# Reading a nanobody interface on ClpS through its substitutions

The target is a Bacteroidota protein containing the core domain of the adaptor protein ClpS, and the binder is a 113-residue nanobody (VHH).

Target sequence: MKPLEHLFESEEELLVEELVDQEEHDLVVFNDDVNTFDHVSKVLIKVCKHSQEQAEQCTMIIHYKGKCSVKKGSVSKLKPMCESILDAGIQASIL

Starting nanobody sequence: QVQLVESGGGLVQPGRSLRLSCAASGYISSSDFMAWYRQAPGKQRELVASIFRSSTTYYADSVKGRFTISRDNGKNTVYLQMNSLKPEDTAVYYCNVDKDKYWGQGTQVTVSS

The predicted pose of the binder on its target:
């Protein structure tokens, strides 16, 4: 039985992950007919640290334009925010 | 039965102002969103301005800084103050409550030299 040599992740794999994480991405929230204005606004304040005014403005944009970028950043920063928004029943994606 | 009644449209010269009004007849238990849309001949209806309750406003880029939406305290009446009017603002203007739920019949605004 060969001993399993422990190798670090390939340098290529690590470099790709670093490059993707350095790219600026958008956390985008999409409109739906289920969630209330107040619910969406409160989630944006809690998860994205929006001010009241910013959250309300974004929620208006989501309502009328169908979507809004609510935060910009790396994938590693945005992923937990996106998951929290999805857990609240609101459609969201990192683009 | 809710009816929305728009008023204040007309023919004006470029650079002038108009004030549109929209009042609901009948009871609306929730009128969180009140808005103005417009439609020019051969074009799709577009949002002009919206107000949530009495605080949060939204404007189309083409009218921002020139138009102001407002709402009477405790009433289901919404206004659109339209300043610095341009020929491109020529359209039928529609009042809307709660997005696709209640619509007025429209008032014509024509901006022509």
């Amino acid at each position: 039985m060969k001993p399993l040599e422990h190798l670090f992740e390939s340098e290529e794999e690590l470099l790709v992950e670093e490059l993707v994480d350095q790219e600026e991405h958008d956390l985008v929230v999409f409109n739906d007919d289920v969630n209330t204005f107040d619910h969406v606004s409160k989630v944006l304040i809690k998860v994205c640290k929006h001010s009241q005014e910013q959250a309300e403005q974004c929620t208006m944009i989501i309502h009328y334009k169908g979507k809004c970028s609510v935060k910009k950043g790396s994938v590693s920063k945005l992923k937990p925010m996106c998951e929290s928004i999805l857990d609240a029943g609101i459609q969201a994606s990192i683009l | 039965q809710v009816q929305l009644v728009e008023s204040g449209g007309g023919l004006v010269q470029p650079g002038r102002s108009l004030r549109l009004s929209c009042a609901a007849s009948g009871y609306i238990s929730s009128s969180d969103f009140m808005a103005w849309y417009r439609q020019a001949p051969g074009k799709q209806r577009e949002l002009v301005a919206s107000i949530f309750r009495s605080s949060t406003t939204y404007y189309a880029d083409s009218v921002k800084g020139r138009f102001t939406i407002s709402r009477d305290n405790g009433k289901n009446t919404v206004y659109l103050q339209m300043n610095s009017l341009k020929p491109e603002d020529t359209a039928v203007y529609y009042c809307n409550v709660d997005k696709d739920k209640y619509w007025g019949q429209g008032t014509q605004v024509t901006v022509s030299s």

Numbering runs sequentially along each chain rather than following an antibody scheme. All structures and binding effects here are computed, and would take experiments to confirm.

The site is mostly helical. On the target, Phe37, Met60, Ile61, His63 and Tyr64 offer surfaces for packing, while Asp38, Glu56, Gln57 and Lys65 supply polar and charged groups. The starting nanobody meets them mainly through CDR2, helped by Phe33 in CDR1, Leu47 in the framework and Lys99 in CDR3. Each variant is made from, and compared with, the best design so far, which I call the baseline.

## 1. S50N and I51L

Both substitutions sit in CDR2. The binder's Ser50 hydrogen-bonds to and packs against target Tyr64, while its Ile51 only grazes target Met60.

Here's what the pair does to this binder: it lowers predicted affinity. The variant has no reliably modelled binding position. Asparagine may be too bulky beside the tyrosine, or leucine may shift the loop, and the two effects can't be separated.

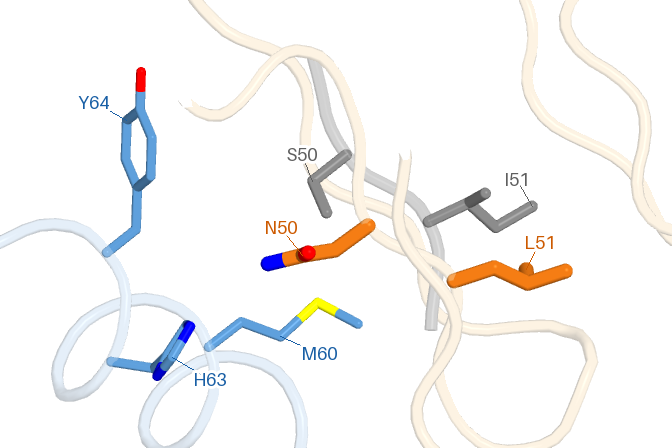
S50N and I51L near target Met60, His63 and Tyr64, with old side chains in gray, new ones in orange and target residues in blue. Here and below, any dashes link polar atoms that lie close in one sampled model; the text follows the consensus of the predictions, so the two can differ.

## 2. F52W

The binder's Phe52, in CDR2, rests against target Phe37 and Met60. Tryptophan keeps the position aromatic but enlarges it.

Owing to F52W, the complex is predicted to weaken. Its geometry is too uncertain to assign new contacts. The larger ring may be hard to accommodate with these particular neighbors.

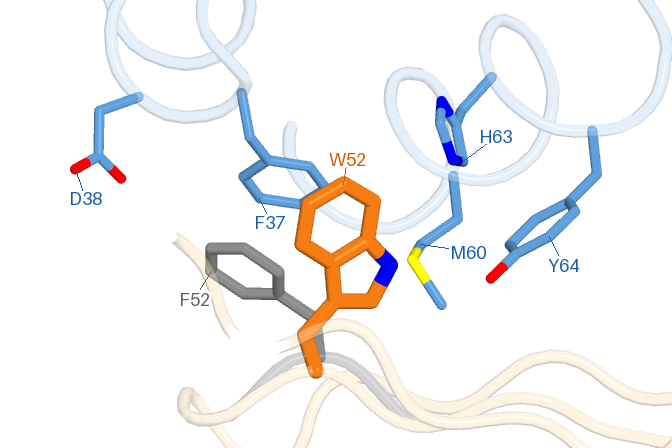
F52W laid onto the earlier design's pose, with target Phe37, Asp38, Met60, His63 and Tyr64.

## 3. S55G

The binder's Ser55 lies in CDR2 and makes no lasting contact with the target.

The S55G variant gains predicted affinity and becomes the baseline. Gly55 makes no lasting contact either, but binder Asp61 picks up a salt bridge to target Lys65, while binder Phe33 and Ser50 stop packing on target Tyr64. The benefit is probably indirect: glycine allows backbone angles that other residues resist, which may let the loop settle differently.

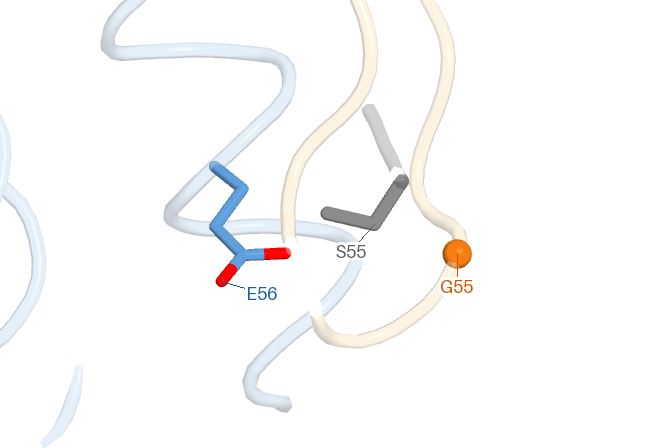
S55G shown with target Glu56.

## 4. F52N, S54H and K99W

In the new baseline, binder Phe52 packs against target Phe37, Glu56 and Met60, and binder Ser54 hydrogen-bonds to that same Glu56. In CDR3, Lys99 lies against target Phe37 and His63.

Predicted binding after these substitutions deteriorates sharply, and no dependable arrangement of the complex emerges. Losing an aromatic ring, a small hydroxyl and a flexible cation together leaves several possible causes.

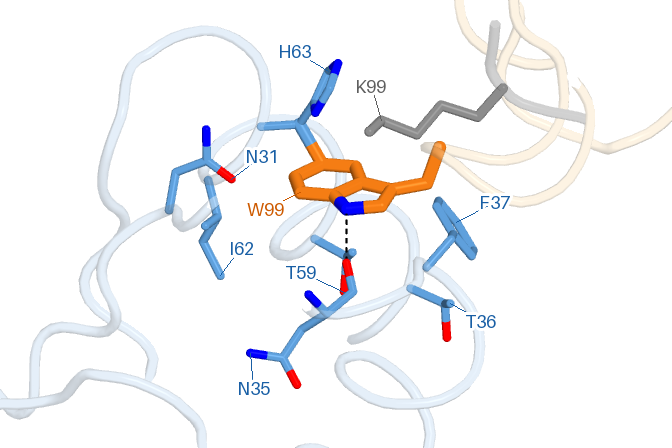
K99W amid target Asn31, Asn35, Phe37, Thr59 and His63.

## 5. S50W, F52H and S54Y

Binder Ser50 now just brushes target Met60. Binder Phe52 covers target Phe37, Glu56 and Met60, and binder Ser54 bonds to the glutamate.

These substitutions greatly reduce predicted affinity for the target. The model cannot place the variant with confidence. Two large rings in place of serines could crowd CDR2, and histidine is a more polar partner for the hydrophobic patch than phenylalanine.

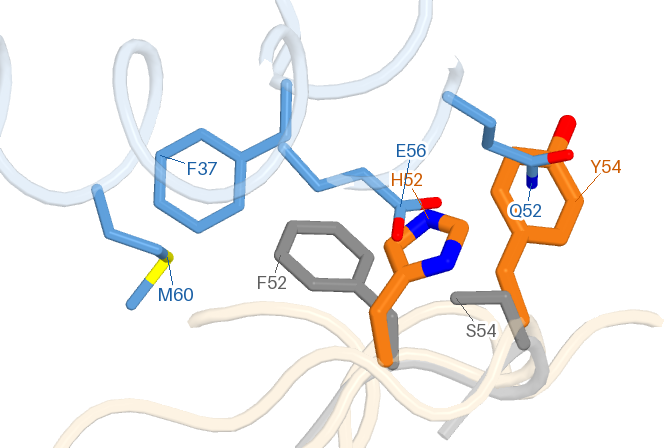
S54Y and F52H laid onto the earlier design's pose, with target Phe37, Gln52, Glu56 and Met60.

## 6. F52W with Gly55 present

Tryptophan again replaces binder Phe52, which here touches target Phe37, Glu56 and Met60.

This variant is predicted to bind less tightly than the baseline. Trp52 keeps those contacts and reaches target Thr59. Binder Phe33 regains target Tyr64, and binder Lys99 bonds to the backbone of target Asn35, but the salt bridge from binder Asp61 to target Lys65 disappears. That loss may contribute, though the contacts don't settle it. Touching more of the target does not guarantee a better result.

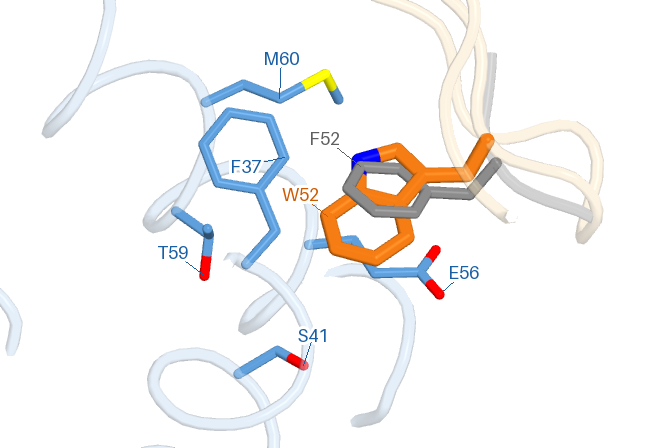
F52W with target Phe37, Ser41, Glu56, Thr59 and Met60.

## 7. S54L

This substitution changes only binder Ser54, the CDR2 residue that hydrogen-bonds to target Glu56.

Here's what S54L does: it lowers predicted affinity steeply, leaving no trustworthy bound model. Leucine cannot donate a side-chain hydrogen bond and puts a greasy group beside a carboxylate. Since it acts alone here, the result suggests that the serine changes could also have hurt variants 4 and 5.

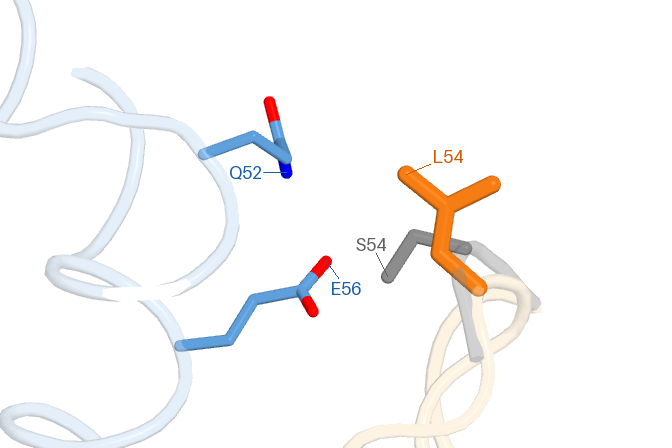
S54L beside target Gln52 and Glu56.

## 8. T56K

The binder's Thr56, also in CDR2, hydrogen-bonds to target Glu56 and packs against target Glu53, Glu56 and Gln57.

Owing to T56K, the modelled complex weakens greatly, and its orientation becomes uncertain. Lysine looks attractive near two glutamates, but charge matching is not enough. The likely need is for a short side chain that holds its hydroxyl close to the helix.

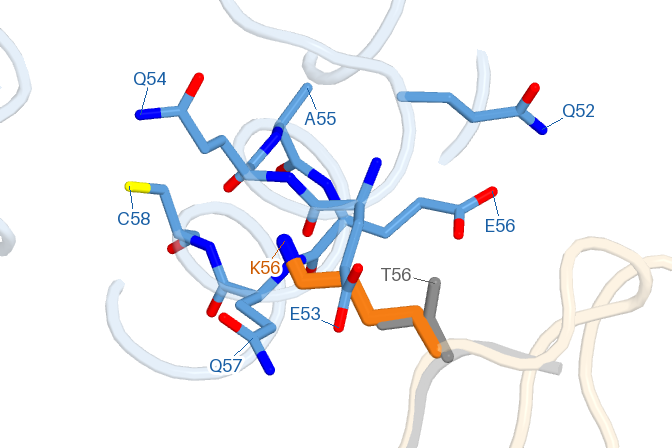
T56K laid onto the earlier design's pose, with target Gln52, Glu53, Glu56 and Gln57.

## 9. S54A and Y58G

Binder Ser54 supplies a hydrogen bond to target Glu56. At the end of CDR2, binder Tyr58 lies across target Met60, Ile61 and Tyr64.

The double variant loses a great deal of predicted affinity and has no well-defined docking position. Alanine removes the hydroxyl and glycine removes the whole aromatic side chain, so either could be responsible.

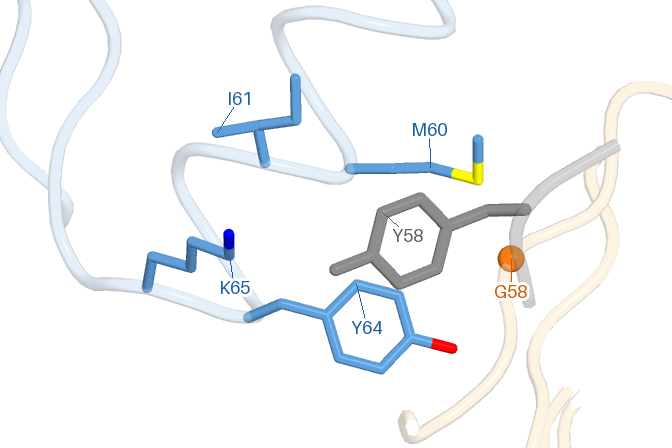
Y58G opposite target Met60, Ile61, Tyr64 and Lys65.

## 10. F52W, R53S and Y58F

Binder Phe52 contacts target Phe37, Glu56 and Met60, and binder Tyr58 contacts target Met60, Ile61 and Tyr64. Binder Arg53, which starts out salt-bridged to target Asp38, has no persistent partner in this baseline.

Predicted binding improves, and all three substitutions carry forward. Trp52 adds target Thr59, Phe58 keeps the tyrosine's partners, and Ser53 stays unengaged. The framework also joins in: binder Tyr37 hydrogen-bonds to target His63, while binder Ala60 packs on target Tyr64 and binder Asp61 makes a backbone hydrogen bond with it.

Since F52W alone scores below its baseline both times, context evidently matters. Trimming the arginine or the tyrosine hydroxyl may let the nanobody seat in a way that suits the larger ring.

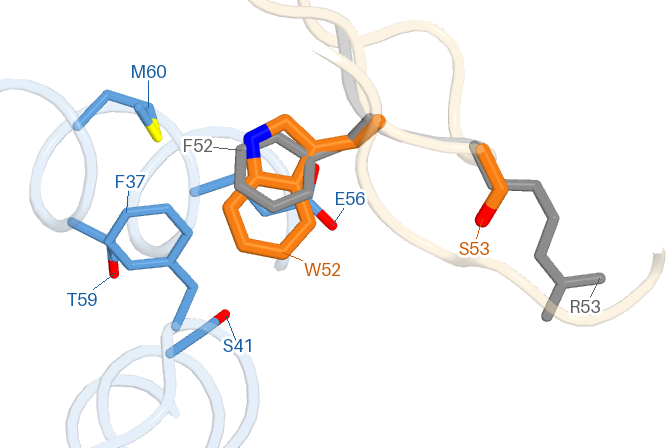
F52W and R53S with target Phe37, Ser41, Glu56, Thr59 and Met60.

## 11. T56I and F58P

Binder Thr56 bonds to target Glu56 and packs against it and target Gln57. Binder Phe58 covers target Met60, Ile61 and Tyr64.

These substitutions strongly reduce predicted affinity, and no convincing complex is modelled. Isoleucine keeps threonine's branching but lacks its hydroxyl. Proline gives up the aromatic surface and constrains the backbone. Both are plausible liabilities.

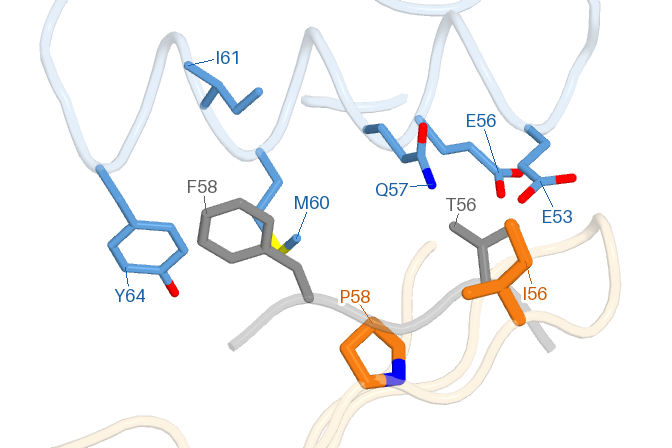
T56I and F58P facing target Glu53, Glu56, Gln57, Met60, Ile61 and Tyr64.

## 12. W52F and F58Y

This variant restores both original aromatics while keeping Ser53. In the baseline, binder Trp52 touches target Phe37, Glu56, Thr59 and Met60, and binder Phe58 touches target Met60, Ile61 and Tyr64.

The variant is expected to bind less tightly than the baseline. Phe52 no longer reaches target Thr59, although Tyr58 keeps the same partners. Binder Tyr37 switches its hydrogen bond from target His63 to Tyr64, and the contacts from binder Ala60 and Asp61 to that tyrosine go. So R53S alone does not reproduce variant 10, and one or both aromatic changes appear to contribute.

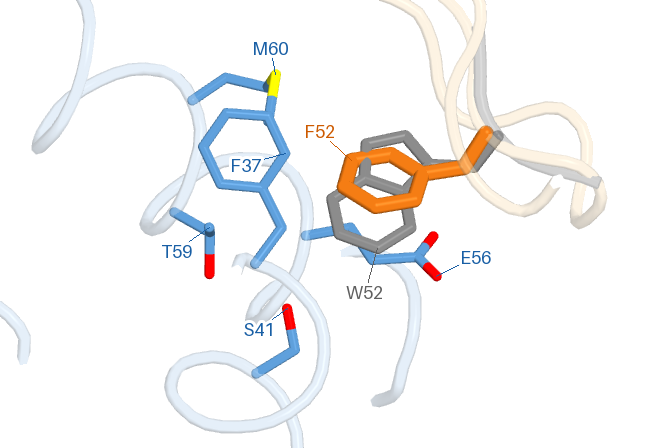
W52F with target Phe37, Ser41, Glu56, Thr59 and Met60.

## 13. F33L, S54V and F58M

In CDR1, binder Phe33 packs against target Phe37 and Met60. Binder Ser54 bonds to target Glu56, and binder Phe58 rests on target Met60, Ile61 and Tyr64.

Here's what the trio does: it lowers predicted affinity by a wide margin. Leu33 adds target Tyr64 and Met58 adds target Lys65, while Val54 trades the hydrogen bond for packing on target Gln52 and Glu53. Binder Ser53 now bonds to target Glu56, and binder Ser50 and Thr56 gain packing.

However, the hydrogen bonds from binder Tyr37 to target His63 and from binder Thr57 to target Gln57 are lost, as is binder Ala60's packing. The new contacts seem a poor exchange, though no single substitution can be blamed.

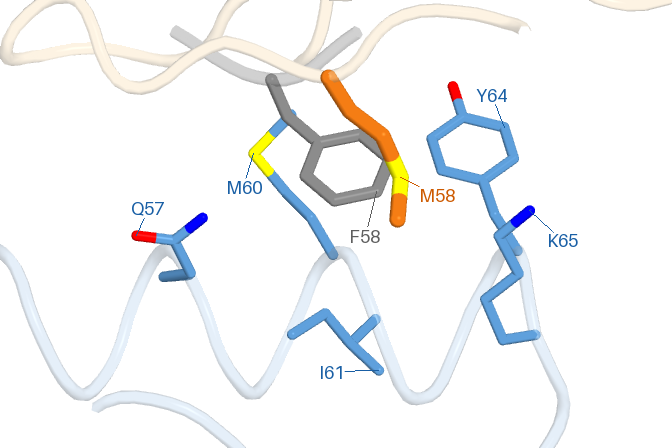
F58M against target Gln57, Met60, Ile61, Tyr64 and Lys65.

## 14. K99L

In this baseline, the binder's Lys99 reaches from CDR3 to hydrogen-bond with the backbone of target Asp32 and Asn35, both in loops, and also packs on target Phe37.

Owing to K99L, the predicted complex weakens markedly, with no secure placement of the nanobody. Leucine offers hydrocarbon for packing but has neither lysine's reach nor its amino group, which probably anchors this edge of the interface.

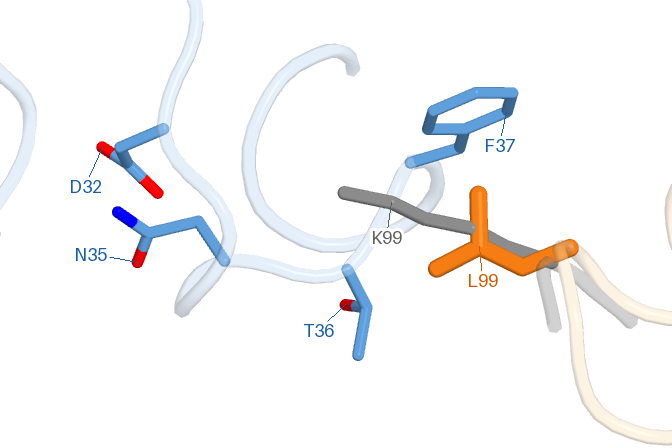
K99L near target Asp32, Asn35, Thr36 and Phe37.

## 15. T56L and F58L

Binder Thr56 bonds to target Glu56 and contacts target Gln57, while binder Phe58 spans target Met60, Ile61 and Tyr64.

The double-leucine variant loses much of its predicted affinity, and its binding mode is unresolved. Position 56 again lacks a hydroxyl, and position 58 stays hydrophobic but loses its flat ring. Either change could account for the drop.

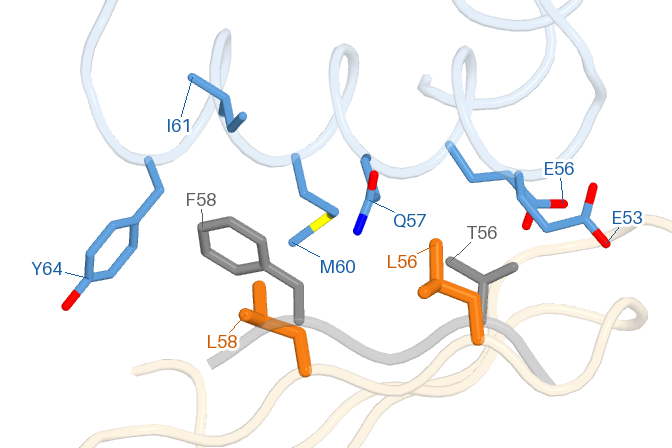
T56L and F58L facing target Glu53, Glu56, Gln57, Met60, Ile61 and Tyr64.

## 16. F33V and T57M

Binder Phe33 packs on target Phe37 and Met60. Binder Thr57, in CDR2, makes a backbone hydrogen bond with target Gln57.

Predicted binding improves substantially, and both substitutions are kept. Val33 touches only target Phe37, and Met57 preserves the backbone bond. A smaller residue at 33 might leave more room for binder Trp52, but the contacts don't explain a gain this large, and neither substitution is tested alone.

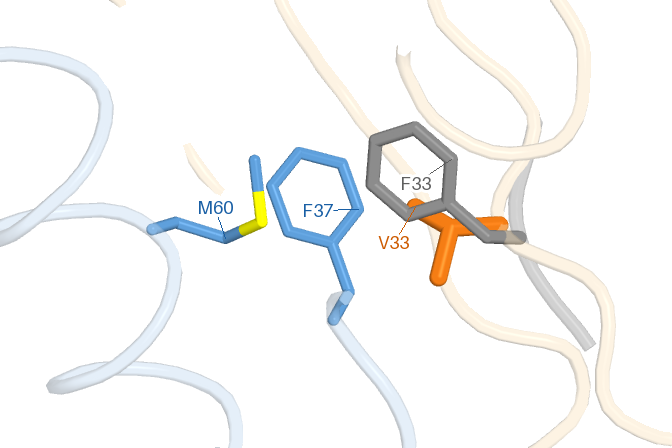
F33V beside target Phe37 and Met60.

## The resulting design

Variant 16 is the best overall, with a confidently modelled interface and predicted binding far better than the starting nanobody's. It carries F33V, F52W, R53S, S55G, T57M and Y58F.

Final nanobody sequence: QVQLVESGGGLVQPGRSLRLSCAASGYISSSDVMAWYRQAPGKQRELVASIWSSGTMFYADSVKGRFTISRDNGKNTVYLQMNSLKPEDTAVYYCNVDKDKYWGQGTQVTVSS

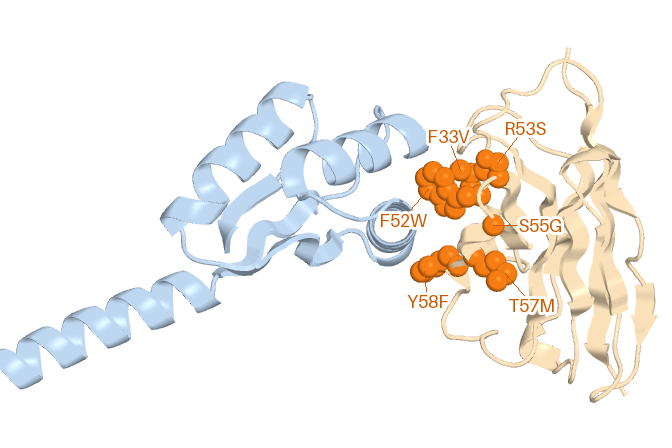
The whole final complex, with the target in pale blue, the binder in pale orange and side chains that differ from the start as orange spheres.

## What this target wants from a binder

The predictions favor two aromatic CDR2 side chains around target Met60. Binder Trp52 also covers target Phe37, Ser41, Glu56 and Thr59, while binder Phe58 covers target Ile61 and Tyr64. Tryptophan is favored only in combination, here with Ser53 and Phe58. Every variant with a nonaromatic residue at 58 fares badly, although each carries other changes.

They also favor small hydroxyl side chains, binder Ser54 and Thr56, facing target Glu56, and a long hydrogen-bond donor, binder Lys99, reaching the backbone of target Asp32 and Asn35. The framework completes the modelled interface, with binder Tyr37 bonding to target His63, binder Leu47 and Ala60 packing on target Tyr64, and binder Asp61 pairing with target Lys65.

The room for change appears to lie beside these anchors, where the predictions favor glycine at binder position 55 and the pairing of Val33 with Met57. They argue against hydrophobic replacements at 54, 56 or 99, against lysine at 56 despite the nearby acids, and against judging a substitution only by the contacts it adds.